The target was ribonuclease P/MRP protein subunit POP5 from Sordariomycetes.

Target sequence: MVRIKERYLLVNILYPGELGTKPGVPDLVVLNQPTTDALTPQALLRGIRAEVANMFGDYGAGAMEGGSLVVKYLSPATSTFILRINRAYYRLVWAALTFMSRVPVRNGKPCTFRVVHVSGTIRKAEEEAVRRARDLCFAVRDEHSGKVEDPLGNLFGATTKRPTRDVAMRDVSPDEGECSDAEMGDASDG

Starting minibinder: SEELRRRIDEFARLFGVSPQAREILLRMADIPNVNEYYKAAFIFLLIGELGEDESDAEYVARLERIAEEFAREGDEFFLRYVFSN

A model of the two together, with the target as the first chain:
């Protein structure tokens, strides 16, 4: 029996270039705004494969053949997708995503693709997606209340883990909270 | 190139890369005798990999080691990195 070893990438599509361009809209809502419905799984795969081929040539073209890259989940409303990829090649795709600077559609907006979680199972990737969506809803709520001076720091500047004993508040979302701001953000141009 | 360095600064800010880590990444942009696309891909992959459970000190140390190996082995080191699990 052939055992397929796979990795699941949870990816956010972010719009940092639009920060400060929509008065009255919280920065976190603008950053995490919906992406265009024109971004279909096919368009996403085509864009990623093109970038991998551009970066890696023959290595990239070979790595992307035979169904080794699949979109398992794509939500334009939440600017979130999950990729399944052969374990041997997931870093190629990660590099390509980080290097890409636009939504891969006709007249695609400038954006940043951020891989926020890598897992060996789709269930762990889905659980992480839910957890992150709830955390975003609470972060947006805190920004509205003026509780946090730099609400973007938790999403941009968290490169050094701050030791927060027992108070992993940023990792633990209360069951309360509304994710609608993250899903319904009107920062998209559509 | 200047364009690569500009993008490194932009992405370092967006991803919250520390000044020390950013300096290492900028030095990587100056490594000679490597495929320029591979160099760019490596740097952006390393920026994108930031944010896992890794302290800045650990990240900086990892970048230093990677920069040394990449300068020494060039494209072959990068290809082993991306094709390893």
């Amino acid at each position: 029996m052939v055992r397929i070893k796979e990795r699941y990438l949870l990816v956010n599509i972010l719009y940092p270039g639009e920060l400060g361009t929509k008065p009255g809209v919280p920065d976190l809502v603008v950053l995490n705004q919906p992406t265009t419905d024109a971004l279909t799984p096919q368009a996403l795969l085509r864009g990623i494969r093109a970038e991998v081929a551009n970066m890696f040539g023959d290595y990239g073209a070979g790595a992307m053949e035979g169904g080794s890259l699949v979109v398992k989940y794509l939500s334009p409303a939440t600017s979130t997708f999950i990729l399944r990829i052969n374990r041997a090649y997931y870093r190629l795709v990660w590099a390509a995503l980080t290097f890409m600077s636009r939504v891969p559609v006709r007249n695609g907006k400038p954006c940043t693709f951020r891989v926020v979680h890598v897992s060996g199972t789709i269930r762990k990737a889905e659980e992480e997606a839910v957890r992150r969506a709830r955390d975003l809803c609470f972060a947006v709520r805190d920004e509205h209340s003026g509780k946090v001076e730099d609400p973007l720091g938790n999403l941009f500047g968290a490169t050094t883990k701050r030791p927060t004993r027992d108070v992993a508040m940023r990792d633990v979302s209360p069951d309360e909270g509304e994710c609608s701001d993250a899903e319904m953000g009107d920062a998209s141009d559509g | 190139s200047e364009e690569l360095r500009r993008r490194i600064d932009e992405f370092a800010r967006l991803f919250g890369v520390s000044p020390q880590a950013r300096e290492i990444l900028l030095r990587m942009a100056d490594i000679p005798n490597v495929n320029e696309y591979y160099k760019a891909a490596f740097i952006f992959l390393l920026i994108g990999e930031l944010g896992e459970d890794e302290s800045d000190a650990e990240y900086v140390a990892r970048l230093e080691r990677i920069a040394e190996e990449f300068a020494r082995e060039g494209d072959e080191f990068f290809l082993r990195y991306v094709f390893s699990n």

The structures and binding effects below may be plausible, but all were computed and none measured.

## Variant 1: L50F

The starting minibinder was the first parent sequence. Its loop residue Leu50 only grazed the target's Arg114. In this binder, L50F left predicted binding about the same and was not kept. Phe50 brushed the target's Lys161 in a shifted pose, and the binder's Phe15 left target Thr112. The ring apparently found little to rest against.

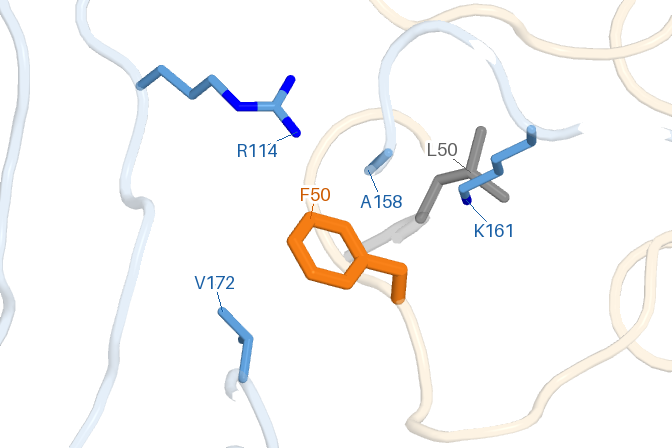
L50F near target Arg114 and Lys161, with the old binder overlaid on the new pose (old side chain gray, new orange, target residues blue). Each close-up shows one of several predicted models, with close polar atoms joined by dashes; a bond that most other predictions lack is treated as absent in the text.

## Variant 2: V82R

Val82, in the binder's fifth helix, lay against the target's Leu92. Carrying V82R, the binder was predicted to attach far less firmly, so valine stayed. No reliable pose emerged to show new contacts, but a long, charged side chain probably suited this small hydrophobic contact poorly.

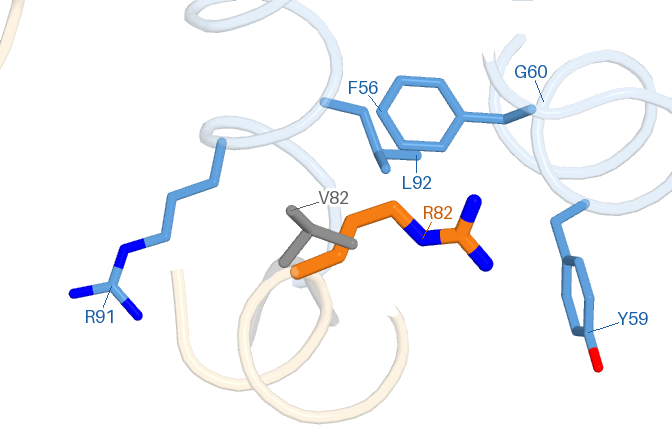
V82R overlaid on the earlier pose, near target Phe56, Tyr59, Arg91 and Leu92.

## Variant 3: F11R

Phe11, in the binder's first helix, made only glancing contact with the target's Thr98 and Thr112. F11R greatly improved modelled binding and entered the parent sequence. Arg11 leaned on Thr98 and hydrogen-bonded to its backbone, while the binder's Leu14 reached Thr112. Arginine's reach and hydrogen-bond donors likely supplied an anchor that phenylalanine could not.

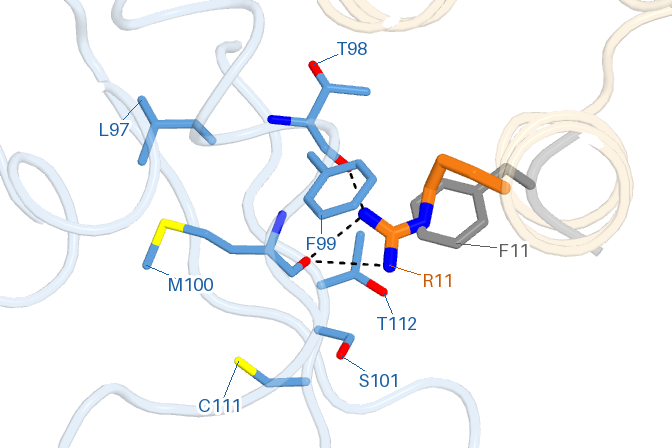
F11R beside target Thr98, Met100, Ser101, Cys111 and Thr112.

## Variant 4: F15Q+E52K

The binder's Phe15, in helix 1, covered target Thr112 and Arg114, while its loop residue Glu52 skimmed target Thr160. Predicted affinity for F15Q+E52K was badly compromised, and both edits were dropped. Gln15 hydrogen-bonded to Arg114, Lys52 found no lasting partner, and the pose moved. Losing the aromatic packing may have been costly, though neither edit was tried alone.

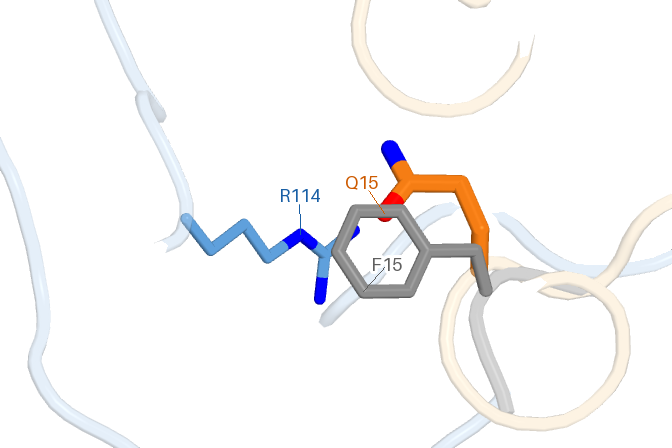
F15Q and target Arg114, with the old binder overlaid on the new pose.

## Variant 5: G48F

Gly48, in the binder's third helix, sat just within reach of the target's Trp94 and Thr98. If tested, G48F was expected to finish far behind the parent sequence, which kept its glycine. The variant could not be placed with confidence. A bulky ring may have prevented the close helix-to-helix approach that glycine allowed.

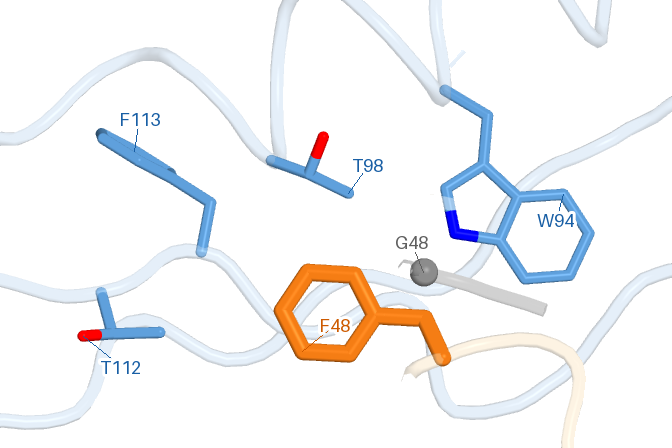
G48F among target Trp94, Thr98, Thr112 and Phe113.

## Variant 6: F44Y

The binder's Phe44, in helix 3, rested on target Thr98 and Phe99. When it came to F44Y, computed binding stayed roughly where it was, and the parent sequence stood. Tyr44 kept both contacts. As the pose shifted, the binder's Tyr37 gained Phe99 and its Arg7 lost it, so the added hydroxyl seemed to bring no net benefit.

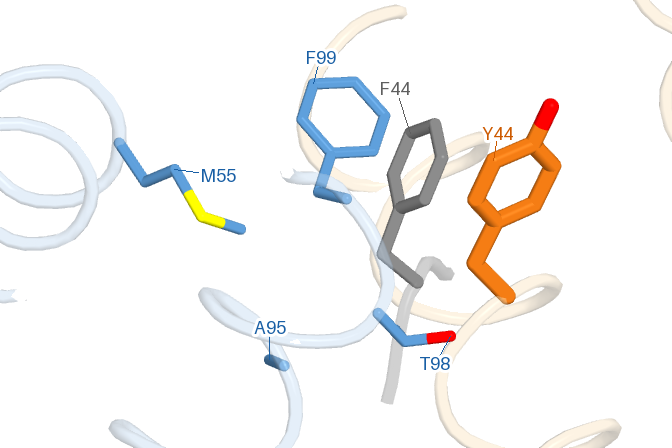
F44Y beside target Met55, Ala95, Thr98 and Phe99.

## Variant 7: R11M+E49D

The binder's Arg11 bonded to the backbone of target Thr98. Its Glu49, in helix 3, formed a salt bridge with target Arg91 and lay against target Trp94. In this binder, R11M+E49D reduced predicted binding and was discarded. Met11 touched target Thr112 and Asp49 kept Trp94, but the hydrogen bond and salt bridge were gone. Either loss could have contributed.

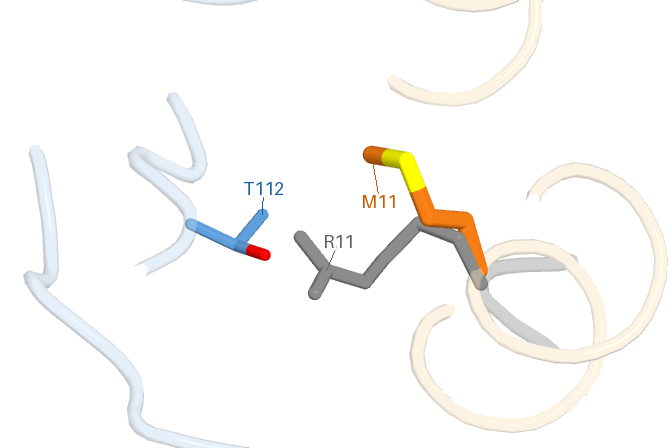
R11M and target Thr112, with the old binder overlaid on the new pose.

## Variant 8: Y81L

Tyr81, in binder helix 5, lay along the target's Arg91 and also held it through a backbone hydrogen bond. Carrying Y81L, the binder was expected to hold on much less firmly, so tyrosine remained. Leu81 met target Val172 instead, and the binder's Asn85 slipped off target Arg87. Leucine was probably a poor substitute for a flat ring against arginine.

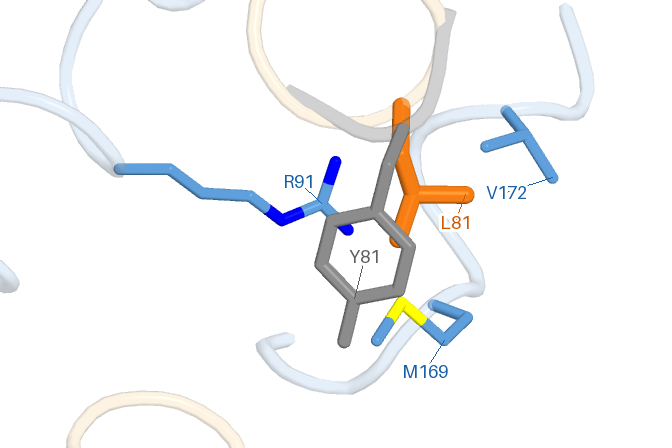
Y81L near target Arg91, Met169 and Val172.

## Variant 9: F44L

This edit shrank the binder's Phe44, which still sat against target Thr98 and Phe99. F44L improved predicted binding and joined the parent sequence. Leu44 kept Phe99 and used its backbone to hydrogen-bond to Thr98. The binder's Arg11 gained a further bond to Thr98, and its Tyr37 bonded to target Glu51. Since tyrosine here had made little difference, the smaller side chain may have let the helix settle more favorably.

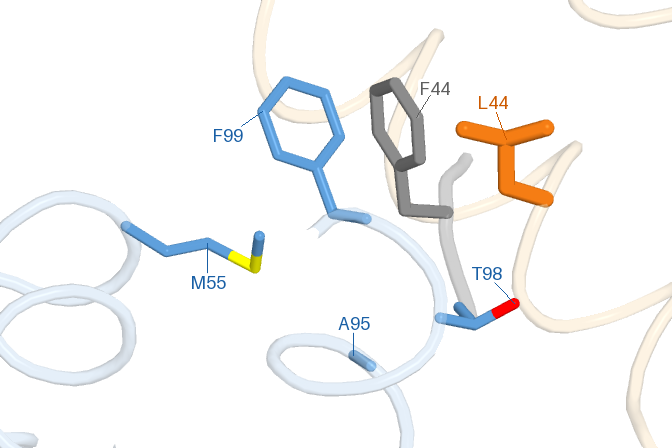
F44L beside target Met55, Ala95, Thr98 and Phe99.

## Variant 10: L14W

Leu14, in binder helix 1, nestled among the target's Pro16, Leu31 and Thr112. Modelled affinity for L14W fell sharply, and the edit was left out. Trp14 retained only Pro16, and the binder's Arg11 and Leu44 lost their newly gained bonds to target Thr98. The indole was likely too large, displacing the binder enough to disturb other contacts.

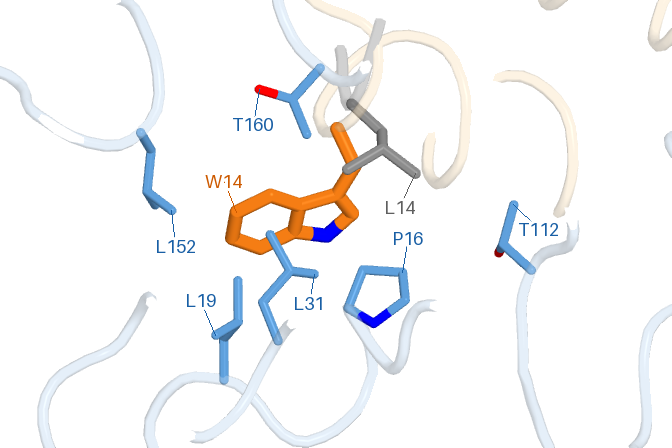
L14W among target Pro16, Leu19, Leu31 and Thr112.

## Variant 11: R11T

The binder's Arg11 now hydrogen-bonded to both the backbone and side chain of target Thr98 and touched target Thr112. In a test, R11T was predicted to trail the parent sequence by a wide margin, so arginine stayed. Thr11 made no stable contact, although the binder's Arg7 picked up the Thr98 backbone. Threonine, though polar, was presumably too short to span the gap.

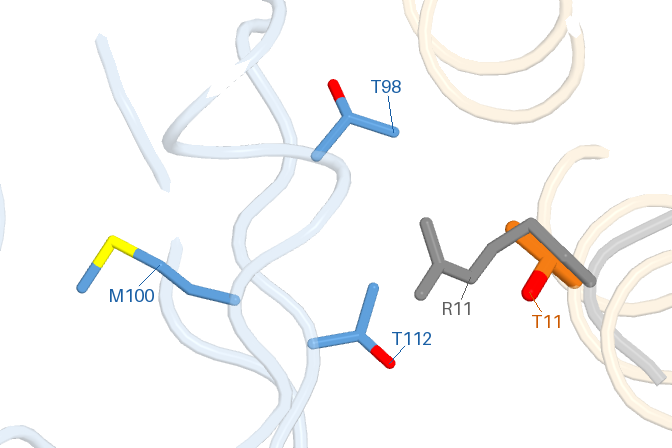
R11T near target Thr98, Met100 and Thr112.

## Variant 12: Y81D

The binder's Tyr81 still held target Arg91 through packing and a backbone hydrogen bond. As for Y81D, predicted binding got worse, and the edit was not retained. Asp81 formed a salt bridge with Arg91, but the pose moved and the binder's Arg11 lost target Thr98 and Thr112. The charge pair apparently could not repay the loss of the ring and those distant contacts.

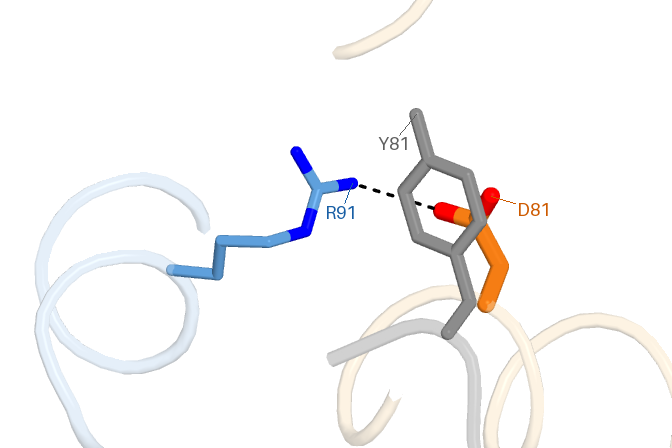
Y81D beside target Arg91.

## Variant 13: E49D

The binder's Glu49, bridged to target Arg91 and resting on target Trp94, was this time edited alone. In this binder, E49D cut computed binding heavily, so glutamate was kept. Asp49 still touched Trp94 but lost the salt bridge, and binder helix 1 lost packing against target Thr112. With the charge unchanged, the likely problem was a side chain one methylene too short.

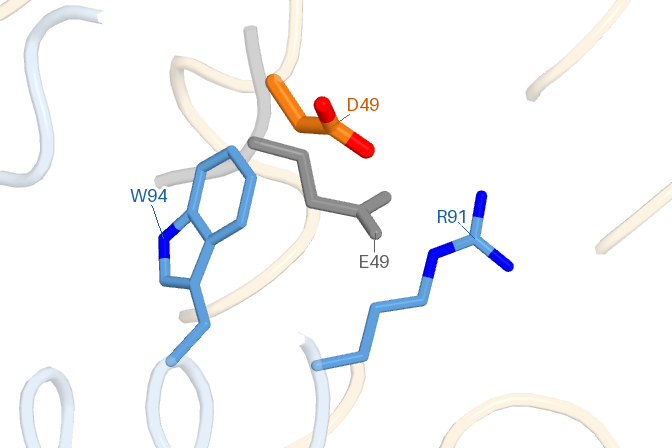
E49D beside target Arg91 and Trp94.

## Variant 14: Y37F+Y38L

In binder helix 3, Tyr37 hydrogen-bonded to target Glu51 and Asn54 and lay against target Asn54, Met55 and Phe99. Its neighbor Tyr38 just brushed Met55. Carrying Y37F+Y38L, the binder was predicted to attach far more weakly, and the parent sequence stood. Phe37 kept Met55 and Phe99 without the hydrogen bonds, while Leu38 remained marginal. The missing hydroxyl at position 37 was a plausible cause, but the edits were never separated.

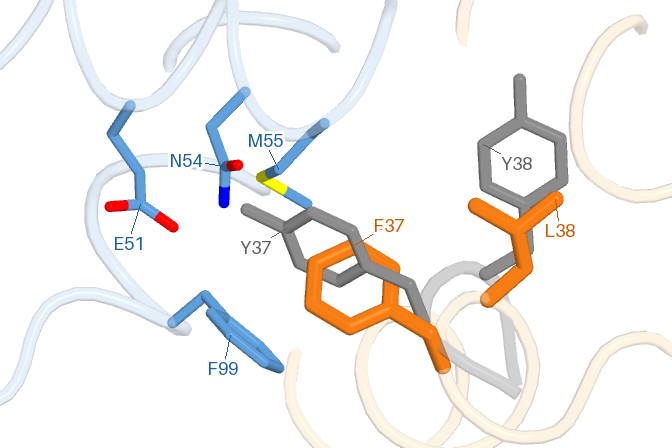
Y37F+Y38L near target Glu51, Asn54, Met55 and Phe99.

## Variant 15: L50F

With F11R and F44L in place, the binder's Leu50 lay against target Trp94 and His117. L50F strengthened predicted binding and was carried forward. Phe50 kept both partners, added target Val116, Val118 and Pro163, and bonded through its backbone to target Arg165. The same edit had made little difference in variant 1, suggesting that the intervening edits had brought the loop to a surface the ring could use.

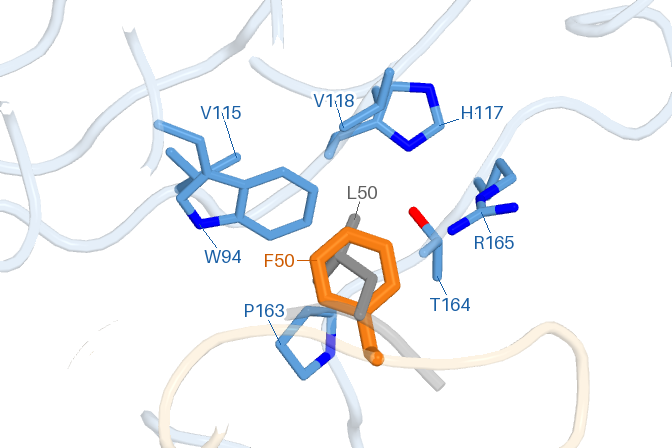
L50F among target Trp94, His117, Val118, Pro163 and Arg165.

## Variant 16: R7Y+F50Y

Arg7, in binder helix 1, hydrogen-bonded to the backbone of target Phe99, while the binder's Phe50 covered the patch around target Trp94 and His117. Predicted affinity for R7Y+F50Y improved, and both edits were kept. Tyr7 preserved the bond and also packed against Phe99. Tyr50 left its patch for a backbone hydrogen bond to target Arg114. In the shifted pose, the binder's Arg11 gained bonds to the backbones of target Met100 and Cys111, while its Tyr37 lost the bond to target Glu51. The richer helix 1 contacts may have outweighed the losses, but neither edit could be credited alone.

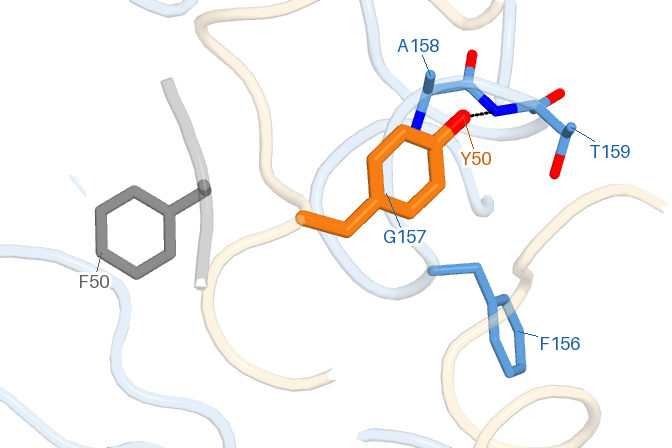
F50Y near target Phe156, Gly157, Ala158 and Thr159, with the old binder overlaid on the new pose.

## What the predictions favored

The best design was variant 16, which carried R7Y+F11R+F44L+L50Y relative to the start. It was predicted to bind far better than the starting minibinder, with a confidently modelled interface.

Final sequence: SEELRRYIDERARLFGVSPQAREILLRMADIPNVNEYYKAAFILLLIGEYGEDESDAEYVARLERIAEEFAREGDEFFLRYVFSN

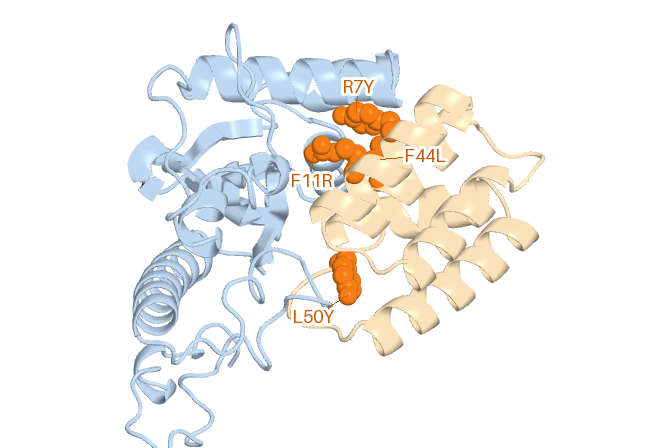
The final complex, with the target pale blue, the binder pale orange and the side chains that differ from the start as orange spheres.

Around the target's Thr98, Phe99 and Thr112, the predictions favored a long hydrogen-bond donor, arginine, at binder position 11, supported by leucines at 14 and 44 and a ring at 15. The target's Arg91 was best served by glutamate at binder position 49 and tyrosine at 81. Small residues suited the apparently tight spots, with binder Gly48 facing target Trp94 and binder Val82 facing target Leu92. Tyrosines at binder positions 7 and 50 were favored as a pair, and the value of a ring at 50 depended on the surrounding sequence.

The predictions argued against bulk at binder positions 14 and 48, a long charged residue at 82, shorter side chains at 11 and 49, and removing the ring at 81. They also favored keeping the binder's Phe15 and Tyr37, although that evidence came only from paired edits.